# Side-chain changes in a minibinder for a YokE-like PH domain

The target is a YokE-like PH domain-containing protein from Bacillota, possibly a single domain of it: MTFYEQMVPLLSNLLEIGETLKAPIYGTLLQKKRNYTFGYLGLSENAILVSLLQGDSKKLKGTNRIPFSSIQKTKVRKSLFPLQYILQIYLTDGDMIKFRISKKVYGFATQEENLDIFLNKMKTYT

The starting design is a 65-residue minibinder: MSRPPGYTLDEAIKFIREAVGEAKAAGDPEMTREIIRDLRKWANDKGNSPEFRAFARRMIKILEQ

Structure prediction before any mutation:
Amino acid sequence: MTFYEQMVPLLSNLLEIGETLKAPIYGTLLQKKRNYTFGYLGLSENAILVSLLQGDSKKLKGTNRIPFSSIQKTKVRKSLFPLQYILQIYLTDGDMIKFRISKKVYGFATQEENLDIFLNKMKTYT
Amino acid sequence: MSRPPGYTLDEAIKFIREAVGEAKAAGDPEMTREIIRDLRKWANDKGNSPEFRAFARRMIKILEQ
Repeated sequence: MTFYEQMVPLLSNLLEIGETLKAPIYGTLLQKKRNYTFGYLGLSENAILVSLLQGDSKKLKGTNRIPFSSIQKTKVRKSLFPLQYILQIYLTDGDMIKFRISKKVYGFATQEENLDIFLNKMKTYT
Repeated sequence: MSRPPGYTLDEAIKFIREAVGEAKAAGDPEMTREIIRDLRKWANDKGNSPEFRAFARRMIKILEQ
């Protein structure tokens, strides 16, 4: 199975009518108490699209659609062990969502290019 | 799950220099502490060359000024 064959359908299910999927990437949702969940992230014209996976399986654990209108601000920084980006999305309701995203992903050649697009969009909310 | 991404030595050095510069410019004590912690892991990893370990220690020194 190619990495891309699962990613696009799972993210595209979160699109609203008239939207297109942009910049699909693989990453990790960071949760409390060393809890983390692998998933796919993408952009539409109006939202961040999130599809969370059960472990290493193809099975969907959950989804989240984060409208850009719900974003108060974002922070993007680097982590060095391993070499990754940390994306923090602060919502207008006071919640914060935190992702860890590698610049390079085995089996997904377009991760780095898509991550640049994704992070450039996120930085517009600083 | 995929193995950690393979960075060349030059790519890793560039990424680390950028991260150190960003942390120094931000002046955020928590960010600086996290970056120093990570740099110490690189410096203490016997699998890294003496040169790369020395580089990591130099980056720590920059952040501790």

The site centres on the target's Leu80, Phe81 and Pro82, a hydrophobic loop flanked by strands carrying Arg77, Lys78, Ser79, Leu83, Gln84 and Tyr85. Lys103, Lys104 and Glu112 lie nearby. The binder faces this surface with two helices and its N-terminal loop.

Every structure and outcome here is a computer prediction, not a laboratory measurement. Each variant changes one binder residue in the baseline, the best design up to that point.

## Tryptophan 42 to phenylalanine

Trp42, in helix 2, rests against the target's Leu80, Phe81 and Leu83 and hydrogen-bonds to the Leu80 backbone. With phenylalanine here, the complex is predicted to be about as stable as before.

Phe42 loses the hydrogen bond and Leu83 but still meets Leu80 and Phe81, so an aromatic ring may be enough. The baseline keeps tryptophan.

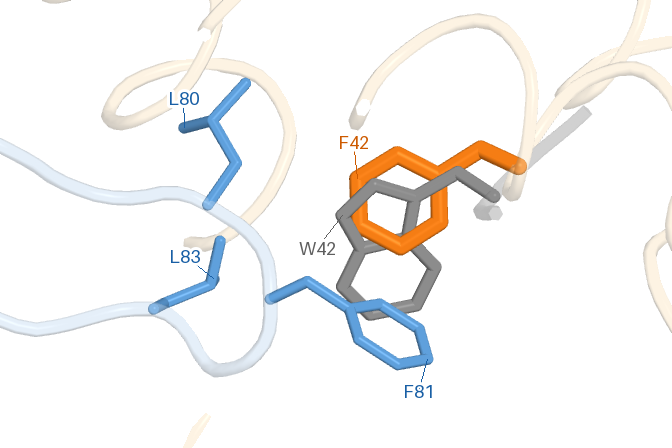
Tryptophan 42 to phenylalanine beside Leu80, Phe81 and Leu83, with the old side chain gray, the new one orange and target residues blue. Throughout, dashed lines are the polar contacts of just the one model drawn; the description keeps to bonds found in a majority of the models.

## Isoleucine 35 to arginine

Ile35, in helix 2, touches the target's Leu80. The arginine variant should, by prediction, bind less tightly than the baseline.

Arg35 cannot be placed reliably. A positive charge probably suits neither the leucine nor the target's nearby Arg77 and Lys78.

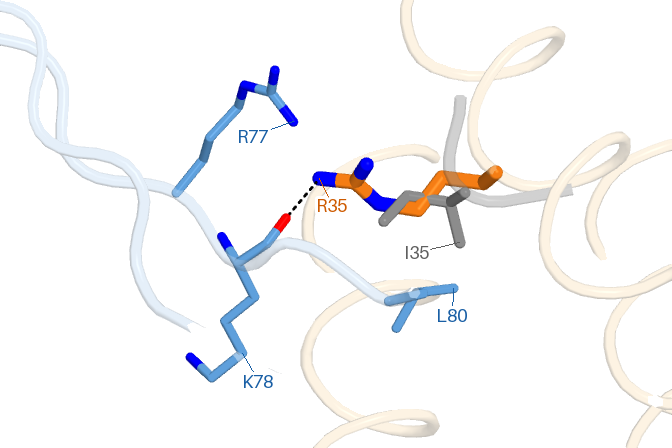
Isoleucine 35 to arginine, with the target's Arg77, Lys78 and Leu80.

## Methionine 31 to tryptophan

Met31, in helix 2, only grazes the target's Arg77. For tryptophan, the predicted direction of binding is upward.

Trp31 lies against Arg77 and hydrogen-bonds to the target's Lys78 backbone. These gains apparently outweigh losses elsewhere, including the binder's Asp38 hydrogen bonds to the target loop. This variant becomes the baseline.

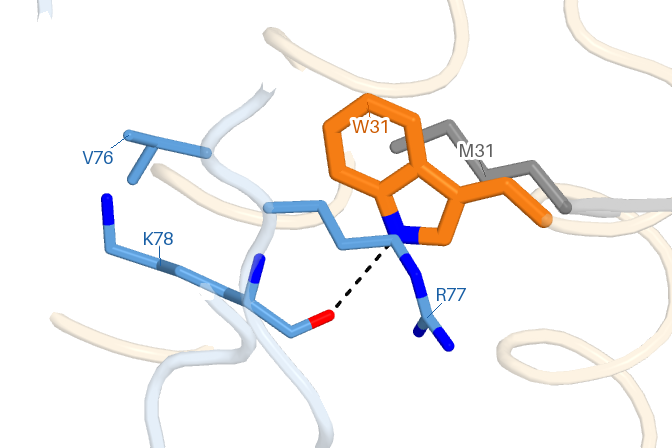
Methionine 31 to tryptophan, with the target's Val76, Arg77 and Lys78.

## Tryptophan 42 to tyrosine

Trp42 now contacts the target's Leu80, Phe81 and Leu83 without its earlier hydrogen bond. If the binder acquires tyrosine here, the modelled complex becomes more stable.

Tyr42 covers Leu80 and Phe81 and hydrogen-bonds to the Leu80 backbone. The binder's Asp38 regains its backbone bonds, and its Ile16 reaches Leu83. A ring bearing a hydroxyl seems to suit a loop that is both hydrophobic and open to hydrogen bonding. Tyr42 joins the baseline.

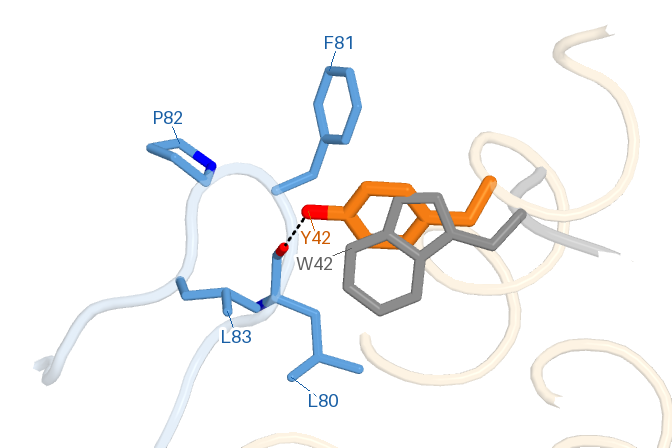
Tryptophan 42 to tyrosine, with the target's Leu80, Phe81, Pro82 and Leu83.

## Tyrosine 42 to isoleucine

Tyr42 supplies both packing and a hydrogen bond to the target loop. The isoleucine variant is expected to bind less tightly than the baseline.

Ile42 makes no lasting contact, and the binder's Asp38 loses its bond to the target's Leu80. Hydrophobicity alone seems insufficient without the reach of a ring.

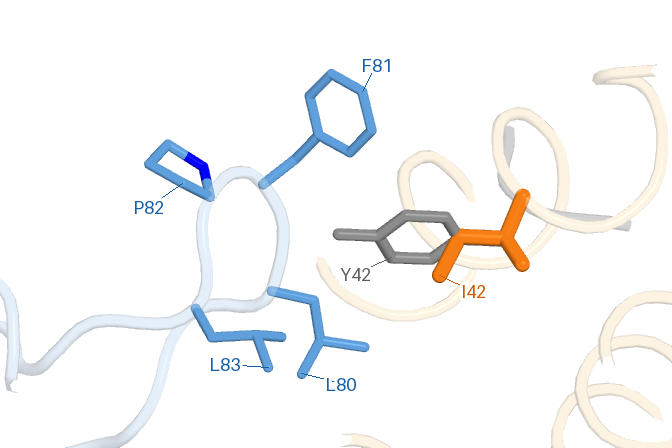
Tyrosine 42 to isoleucine, with the target's Leu80, Phe81, Pro82 and Leu83.

## Lysine 14 to glutamate

Lys14, in helix 1, has no persistent contact with the target. With glutamate, predicted binding shows no clear shift.

Glu14 finds no partner either, which probably explains why reversing the charge matters so little. Lysine stays.

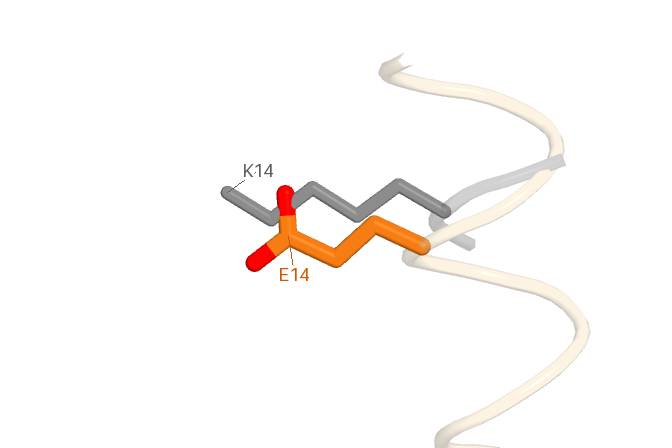
Lysine 14 to glutamate, with no target residue close enough to draw.

## Glutamate 11 to aspartate

Glu11, in helix 1, forms a salt bridge with the target's Lys104. Given aspartate instead, the complex is computed to be less stable.

The bridge survives, although the binder's Phe15 loses a contact with the target's Lys103. The shorter side chain may constrain the fit, but the contacts do not settle this.

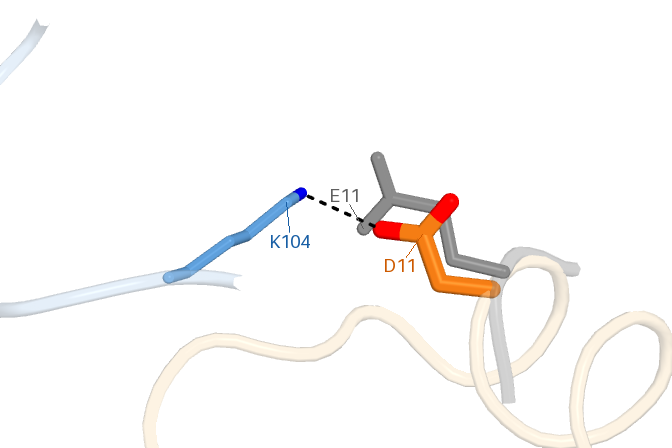
Glutamate 11 to aspartate, with the target's Lys104.

## Tyrosine 42 to glutamate

Tyr42 lies against the target's Leu80 and Phe81. The glutamate variant is predicted to hold the target less tightly than the baseline.

Glu42 merely brushes Phe81. The binder's Asp38 loses both backbone bonds, and its Lys41 loses contact with Phe81. A carboxylate is probably a poor substitute for a ring against this hydrophobic loop.

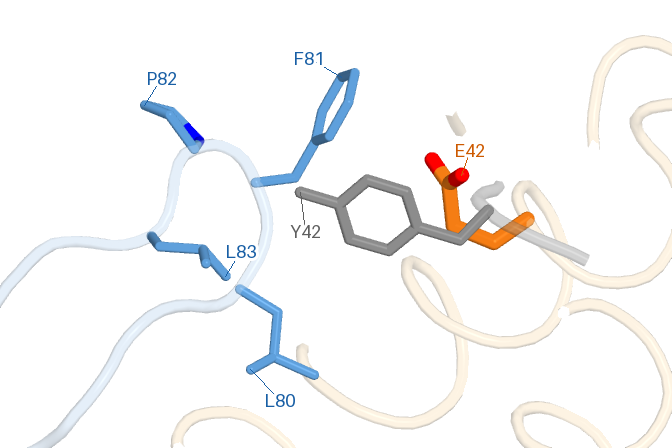
Tyrosine 42 to glutamate, with the target's Leu80, Phe81, Pro82 and Leu83.

## Glutamate 22 to lysine

Glu22, in helix 1, pairs with the target's Lys78 in a salt bridge. For lysine, the predicted direction of binding is steeply downward.

The position of Lys22 is uncertain, but attraction has likely turned into repulsion. Unlike position 14, this charge has a target partner.

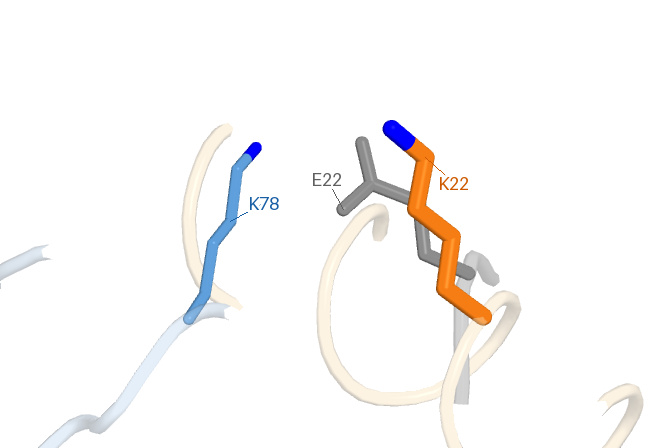
Glutamate 22 to lysine, with the target's Lys78.

## Glutamate 18 to tyrosine

Glu18, one helical turn earlier, also bridges to the target's Lys78. Assuming the binder takes tyrosine here, the modelled complex is less stable.

Tyr18 makes no consistent contact, so the salt bridge appears to be given up for nothing in return.

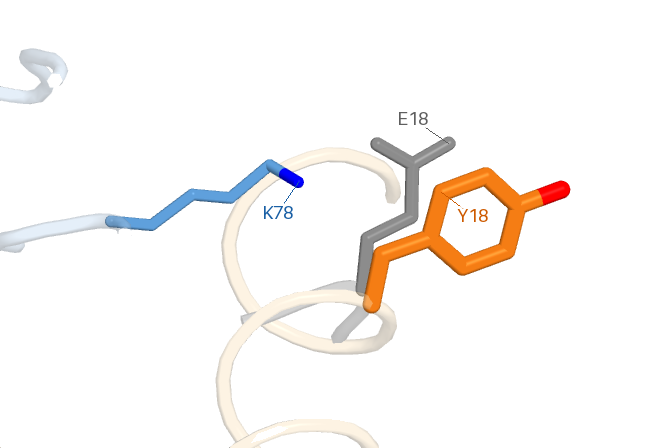
Glutamate 18 to tyrosine, with the target's Lys78.

## Proline 4 to methionine

Pro4, in the N-terminal loop, touches the target's Leu83. The methionine variant is expected to bind far more tightly than the baseline.

Met4 touches the same residue, so the contacts do not explain the size of the gain. A flexible hydrophobic side chain may fit better, or removing proline may free the backbone. Met4 is carried forward.

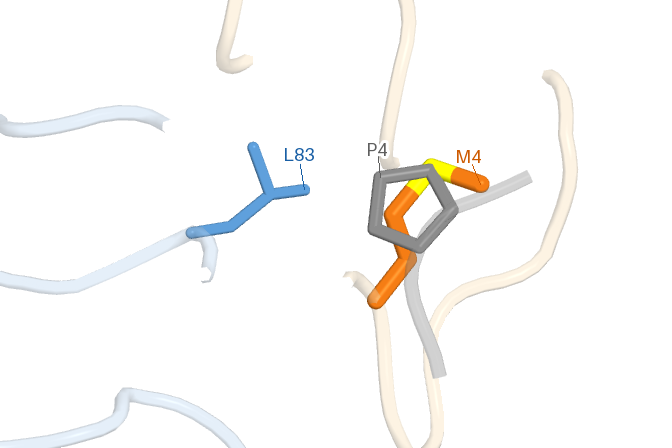
Proline 4 to methionine, with the target's Leu83.

## Glutamate 34 to leucine

Glu34, in helix 2, forms a salt bridge with the target's Arg77 and a hydrogen bond with its Ser79. With leucine, predicted binding stays about level.

Leu34 keeps neither interaction, but the binder's Asp28 now pairs with Arg77 and may compensate. The baseline retains glutamate.

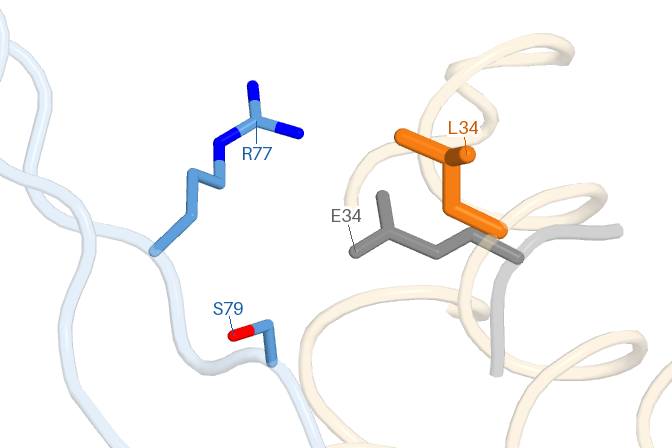
Glutamate 34 to leucine, with the target's Arg77 and Ser79.

## Tryptophan 31 to tyrosine

Trp31 sits against the target's Arg77 and bonds to its Lys78 backbone. With tyrosine in its place, the complex is computed to be about as stable as before.

Tyr31 reproduces both interactions, suggesting that either ring with a hydrogen-bond donor will serve. Tryptophan remains.

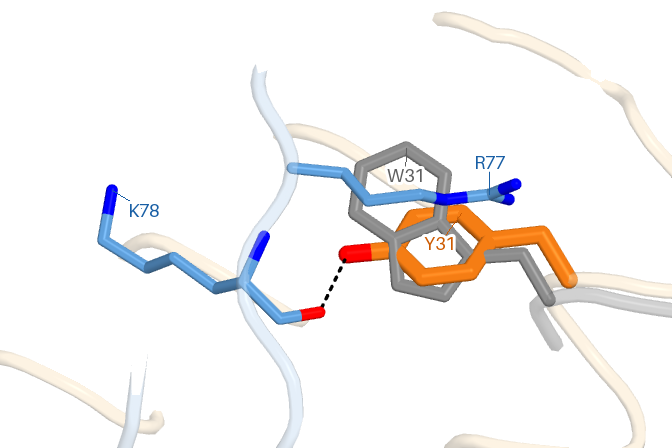
Tryptophan 31 to tyrosine, with the target's Arg77 and Lys78.

## Leucine 39 to phenylalanine

Leu39, in helix 2, contacts the target's Leu80. The phenylalanine variant should bind less tightly than the baseline, according to the prediction.

Phe39 still meets Leu80, and the binder's Gly6 backbone gains a hydrogen bond to the target's Lys104. No lost contact explains the decline, though the ring may crowd the space around Leu80.

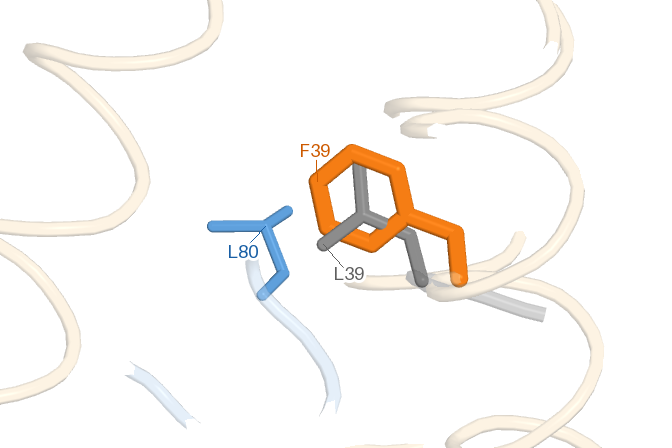
Leucine 39 to phenylalanine, with the target's Leu80.

## Phenylalanine 15 to tyrosine

Phe15, in helix 1, nestles among the target's Lys78, Leu80, Leu83, Gln84 and Tyr85. For tyrosine, the predicted direction of binding is downward.

Tyr15 keeps most of that packing and hydrogen-bonds to the backbone of the target's Ser79 and Gln84. Those bonds may not repay the cost of taking a hydroxyl out of water and fitting it into a snug pocket.

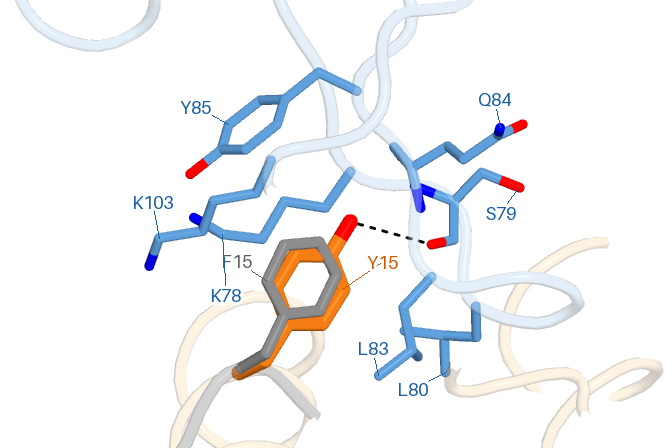
Phenylalanine 15 to tyrosine, with the target's Lys78, Ser79, Leu80, Leu83, Gln84, Tyr85 and Lys103.

## Alanine 19 to glutamine

Ala19, in helix 1, sits against the target's Lys78. Once the binder carries glutamine here, the modelled complex is much less stable.

Gln19 has no dependable placement. The helix probably passes too close to the target for this larger, polar side chain.

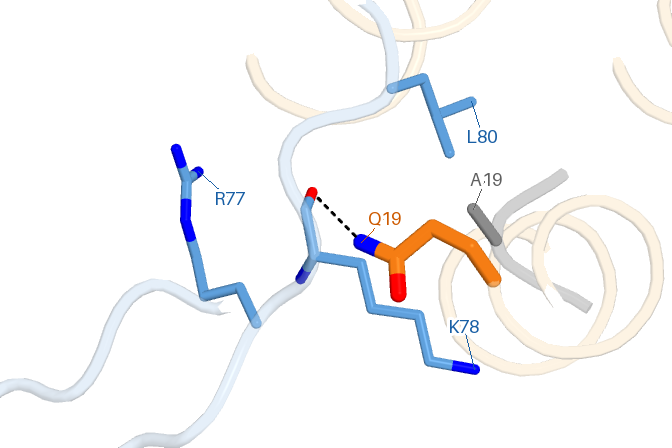
Alanine 19 to glutamine, with the target's Arg77, Lys78 and Leu80.

## Aspartate 38 to tyrosine

Asp38, in helix 2, touches the target's Leu80 and Phe81 and hydrogen-bonds to the backbone of both. The tyrosine variant is predicted to bind far less tightly than the baseline.

Tyr38 keeps the packing but neither bond, and the binder's Trp31 loses its bond to the target's Lys78. The bulky ring likely displaces the loop as well as leaving its backbone without a partner.

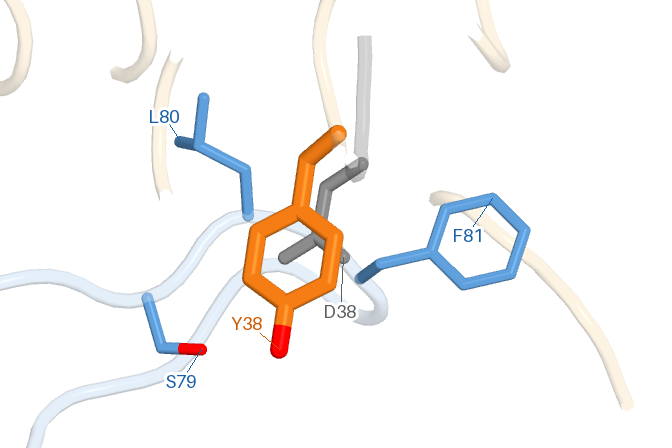
Aspartate 38 to tyrosine, with the target's Ser79, Leu80 and Phe81.

## The resulting design

The best design combines proline 4 to methionine, methionine 31 to tryptophan and tryptophan 42 to tyrosine: MSRMPGYTLDEAIKFIREAVGEAKAAGDPEWTREIIRDLRKYANDKGNSPEFRAFARRMIKILEQ

Its interface is modelled with confidence, and it is predicted to bind far better than the starting design. The binder's Arg3 also contacts the target's Phe81 and forms a backbone-to-backbone hydrogen bond with its Leu83.

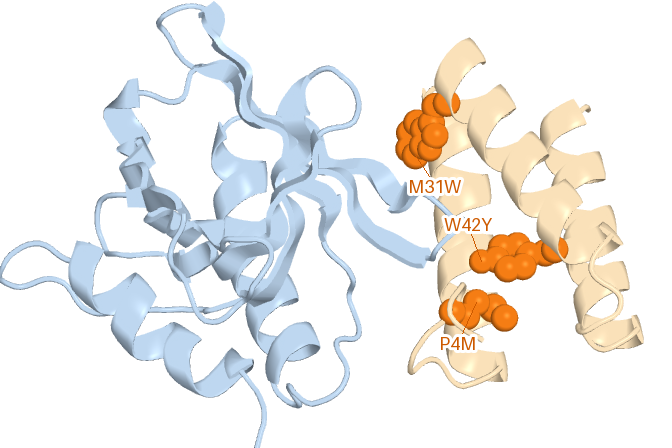
The whole final complex, with the target pale blue, the binder pale orange and the changed side chains as orange spheres.

## What this target wants from a binder

Around the target's Leu80, Phe81 and Leu83, the predictions favor close hydrophobic packing from the binder's Met4, Phe15, Ile35 and Leu39. They also favor partners for the loop's backbone: aspartate at binder position 38 and an aromatic residue, preferably tyrosine, at 42.

Along the target's positively charged flanks, they favor glutamates at binder positions 18 and 22 for Lys78 and at 11 for Lys104, with tryptophan or tyrosine at 31 against Arg77. Binder positions 14 and 34 tolerate the changes tried.

The predictions argue against positive charge at binder positions 22 and 35, extra bulk at 19, 38 and 39, a shorter acid at 11, a hydroxyl at 15, and giving up the ring at 42.